Biochemist: A phenylalanine sits in a short helical stretch near the start of our target, a putative quinol monooxygenase from Hyphomicrobiales, and that large, greasy ring marks one part of the site.

The target sequence is MIAMITRRGVPDFATLAVGAATQGRNGMTKGTRGAPPLSRGEMQNLYVQIAELEIDPVQLEDYKAAVEEQIATAVSEEAGVLVLYAVAERENPSHVRVFEIYRDTDAYRSHLESAHFKKYKAATAKMVKSLKLIQATPVVLGAKDLNGHDMERRLAD

The starting minibinder, our first parent sequence, is MSLEELAEKYADEIFKDKKLTEDFLIEAYLEKKGGYGLPETQELYELIAKKLIKRLSEEEIKKNYEATIKYLEEEGYNYDKEELKKYFKNR

Structural biologist: That ring is the target's F13. Every structure and outcome here is a model prediction, so experiments could show something different. The starting binder has no reliable placement on the target.

Biochemist: Is the interaction likely to be reinforced by L to M at position 20 of the binder?

Structural biologist: No, likely left as is. One hydrophobic side chain replaces another in helix 2, and neither version finds a settled position. We keep the parent sequence.

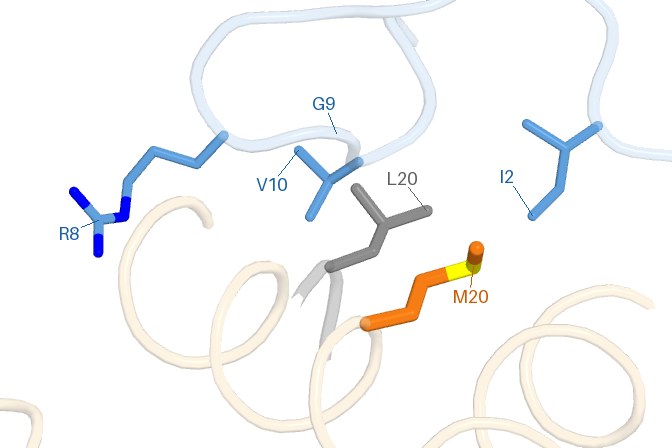
L to M at position 20 near target R8 and V10, with the old side chain gray, the new one orange and target residues blue. Here and below, any dashes link polar atoms that lie close in one sampled model; the discussion ignores those that don't recur across predictions.

Biochemist: Tell me whether a variant with Y to F at position 10, L to P at position 38 and Y to F at position 71 gains or loses affinity.

Structural biologist: It loses predicted affinity and is dropped. Helices 1 and 4 each give up a hydroxyl and a loop gains a rigid proline, but without a dependable complex I cannot assign blame.

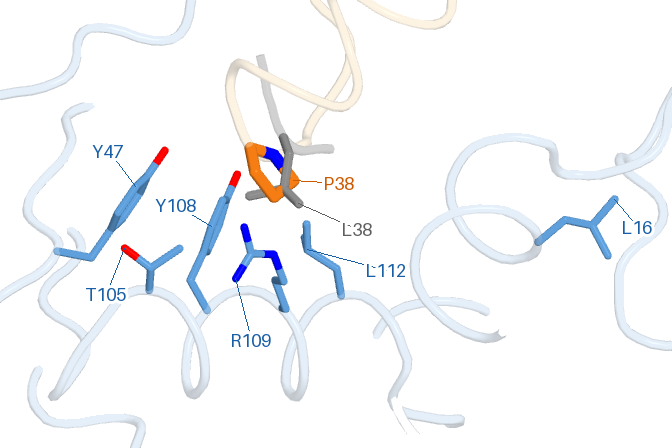
L to P at position 38, with target Y108, R109 and L112.

Biochemist: Verdict on I to E at position 26?

Structural biologist: Neutral, in the prediction. The isoleucine in helix 2 has no clear partner, whereas the glutamate forms a salt bridge with the target's R8. That pairing is apparently insufficient, and the parent sequence stays.

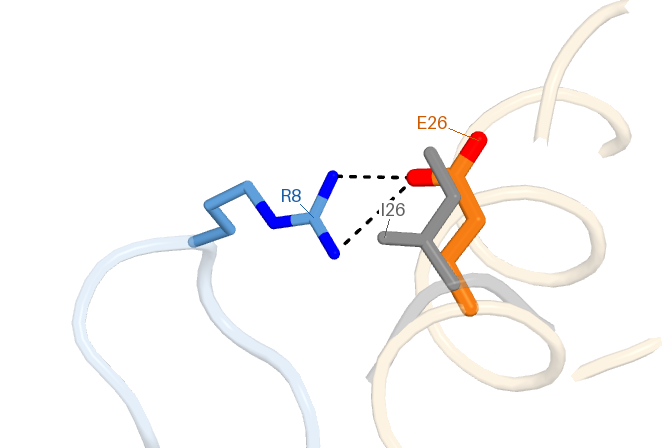
I to E at position 26, with target R8.

Biochemist: Does P to E at position 39 reduce affinity?

Structural biologist: Yes, it is predicted to. Proline often suits the start of a helix, here helix 3, so losing it might matter, but neither version has trustworthy contacts to explain the result. P39 stays.

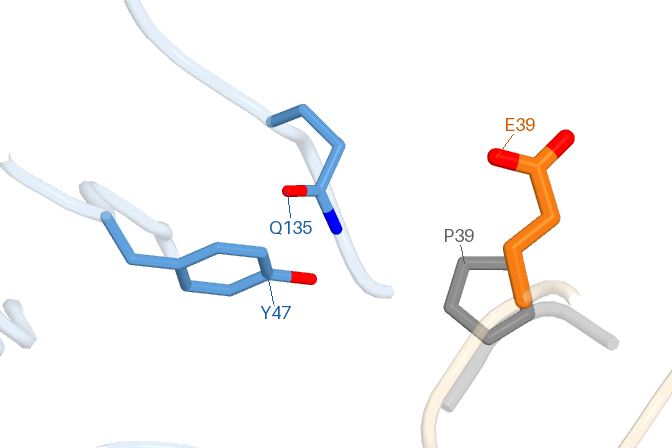
P to E at position 39, with target Y47 and Q135.

Biochemist: With L to P at position 38 and E to N at position 75, is the binder stronger or weaker than the parent sequence?

Structural biologist: Weaker, as modelled, so both are discarded. The placement remains uncertain. This loop proline has now appeared in two losing variants, though never alone, and helix 4 also loses a charge here.

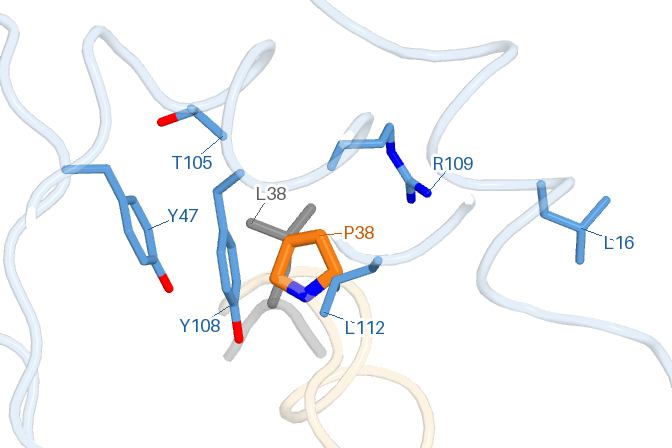
L to P at position 38, with target Y47, Y108 and L112.

Biochemist: Is T to I at position 41 likely to reinforce the interaction?

Structural biologist: No, likely no change. Helix 3 becomes greasier without gaining a definite place on the target, so we retain threonine.

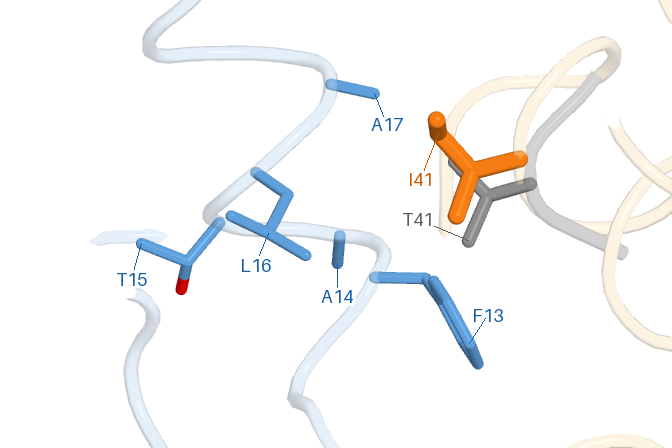
T to I at position 41, with target F13, A14 and A17.

Biochemist: Does K to W at position 32 gain or lose affinity?

Structural biologist: Neither; predicted affinity is about unchanged. The lysine in helix 2 has no assignable contact, and the tryptophan only grazes the target's L131, probably burying too little to help. We leave it behind.

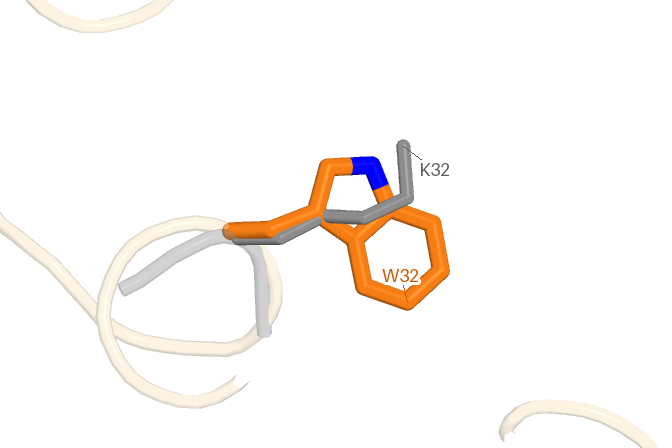
K to W at position 32, with no target residue near enough to draw.

Biochemist: Your verdict on F to M at position 24, E to K at position 27 and N to E at position 78?

Structural biologist: Predicted neutral. Helix 2 loses a ring and reverses a charge, and a loop gains an acid, yet the docking stays unresolved. None is kept.

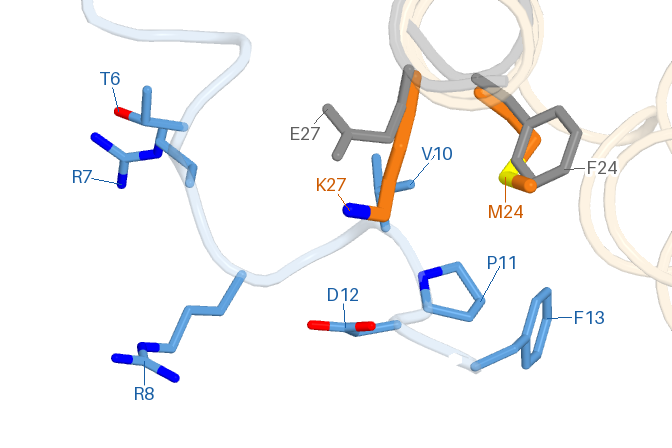
F to M at position 24 and E to K at position 27, with target R7, V10 and F13.

Biochemist: Do L to Y at position 3, E to N at position 27 and L to A at position 44 reduce affinity?

Structural biologist: No, they are expected to leave it about as is, and we pass over them. With these mutations in helices 1, 2 and 3 the binder still has no firm placement, so the tie says little about any one position.

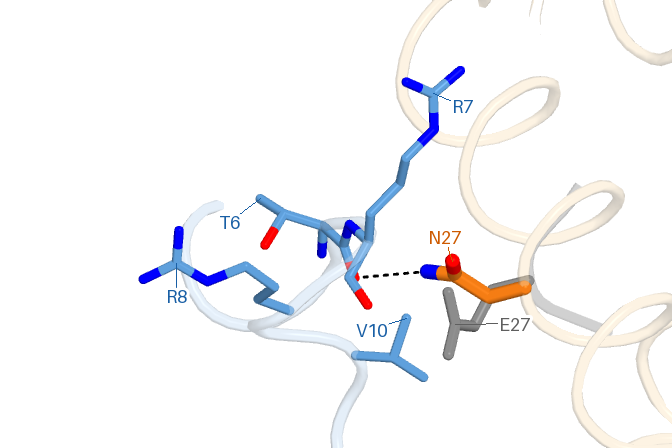
E to N at position 27, with target T6, R7 and R8.

Biochemist: Is the variant with Y to W at position 36 stronger or weaker?

Structural biologist: Stronger, by prediction, and it becomes the parent sequence. The tyrosine has no settled contacts, but the tryptophan reaches from its loop to nestle among the target's A51, F117, Y120, L131 and L133. I infer that the larger indole fills this hydrophobic pocket well enough to anchor the binder. The same residue at position 32 brings no benefit, so location seems decisive.

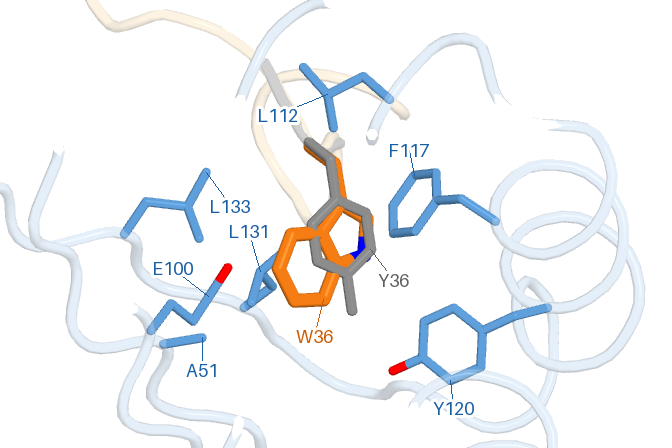
Y to W at position 36, with target A51, F117, Y120, L131 and L133.

Biochemist: Are K to G at position 33, L to I at position 44 and Y to F at position 71 likely to reinforce the interaction?

Structural biologist: No, likely undermined severely, so we reject them. In the parent sequence, K33 hydrogen-bonds to the backbone of the target's V128 and K129 and pairs its own backbone with L131. The binder's L44 rests against target F13, and its Y71 against target R8. The variant loses any reliable placement. Glycine removes a side-chain donor and may loosen the end of helix 2, but the other mutations could contribute.

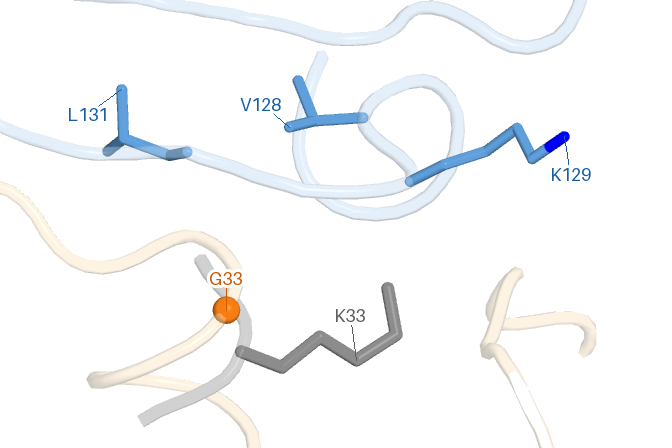
K to G at position 33, with target V128, K129 and L131.

Biochemist: Tell me whether L to K at position 20 with L to R at position 44 gains or loses affinity.

Structural biologist: It loses affinity in the prediction and is set aside. The leucines lie against the target's V10 and F13 respectively, and with the replacements the docking becomes uncertain. Charges probably suit those nonpolar surfaces poorly, though either mutation could be responsible.

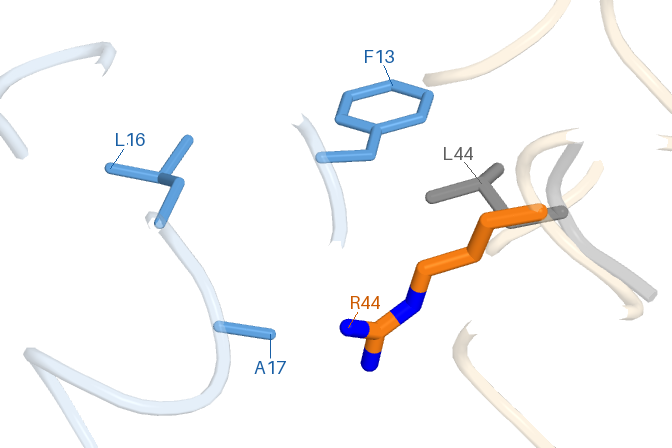
L to R at position 44, with target F13, L16 and A17.

Biochemist: Verdict on N to A at position 78?

Structural biologist: Predicted to be highly beneficial, giving a new parent sequence. The loop asparagine hydrogen-bonds to the backbone of the target's K126 and touches K129. Alanine meets the target's D56 and bonds to K126 backbone to backbone, so perhaps a smaller side chain lets the loop sit closer.

Elsewhere, the binder's K33 gains a hydrogen bond to the backbone of target A125, and its Y10 trades target P11 for M1 and L16. Binder F24 also leaves P11, and binder E31 loses a salt bridge to target K121. The gain may reflect this wider resettling.

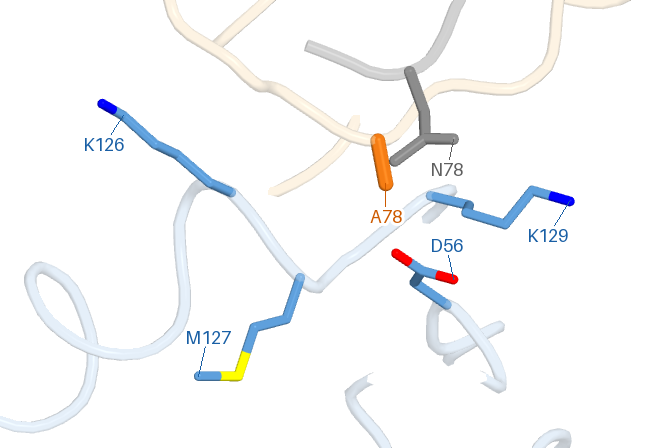
N to A at position 78, with target D56, K126 and K129.

Biochemist: Do F to Y at position 24 and E to K at position 83 reduce affinity?

Structural biologist: No, they raise predicted affinity, and both carry forward. In helix 2, the phenylalanine touches the target's V10 and F13, while tyrosine keeps only V10. In helix 5, the glutamate merely brushes the target's K129 and S130, whereas lysine forms a salt bridge with E54 and lies against S130, hydrogen-bonding to it. A positive charge plausibly suits that acidic neighbour, but neither mutation is tested alone.

Target F13 also exchanges the binder's L44 and Y45 for I14. Binder Y45 now hydrogen-bonds to target D12, binder E27 reaches T6, and binder Y10 leaves M1.

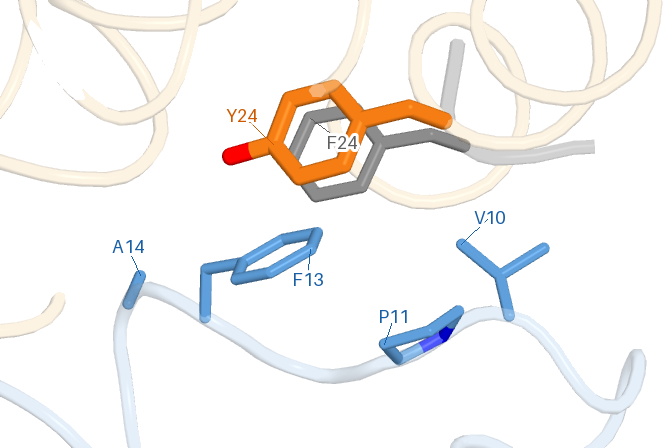
F to Y at position 24, with target V10 and F13.

Biochemist: With L to M at position 38, Q to L at position 42 and K to E at position 86, is the binder stronger or weaker?

Structural biologist: Stronger, as computed, and all three are kept. The loop leucine touches only the target's Y108, while methionine extends across Y108, R109 and L112, perhaps because a flexible chain follows that helix better. In helix 3, Q42 has no lasting contact and L42 just skims target L133. Position 86 in helix 5 has no consistent partner either way. Binder Y10 regains target M1, and W36 renews contact with Y120. Methionine is the tempting explanation, but it is not isolated.

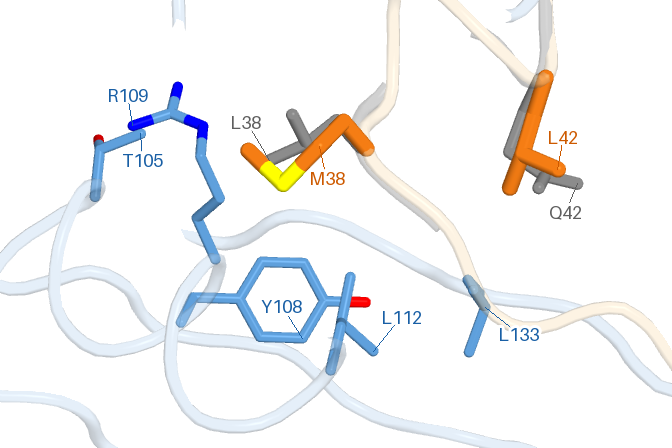
L to M at position 38 and Q to L at position 42, with target Y108, R109, L112 and L133.

Biochemist: Which design comes out best overall?

Structural biologist: That last variant, with a confidently modelled interface and predicted binding far better than the start. Its sequence is MSLEELAEKYADEIFKDKKLTEDYLIEAYLEKKGGWGMPETLELYELIAKKLIKRLSEEEIKKNYEATIKYLEEEGYAYDKEKLKEYFKNR

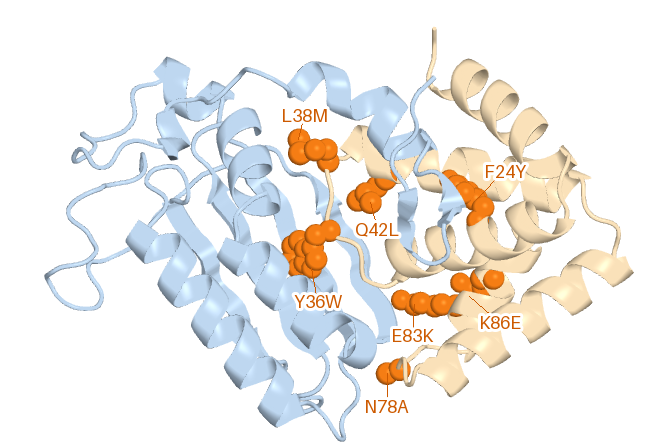
The final complex, with the target pale blue, the binder pale orange and side chains that differ from the start as orange spheres.

Biochemist: So what does this target want from a binder?

Structural biologist: The predictions favor tryptophan at binder position 36, in the pocket around target F117, Y120, L131 and L133, and a small residue at 78, whose backbone bonds to target K126. Those have the clearest individual support. They also favor K33 for hydrogen bonds to the target backbone, a flexible hydrophobic residue at 38 along Y108 and L112, and P39 against Y47 and Q135.

Near the target's N-terminus, the binder's Y10, I14, L20, Y24 and L44 supply nonpolar surface for V10, F13 and A14. Binder acids D23, E27 and E31 pair with target R8, R7 and K121 respectively. Binder K83 rests against S130, though its salt bridge is absent from the final model.

The predictions argue against glutamate at binder position 39 and, less surely because these come in combinations, proline at 38, glycine at 33, phenylalanine at 71 and positive charges at 20 and 44. Like charges also remain close, binder K19 to target R8 and binder D80 to target E54, and whether relieving them would help is untested.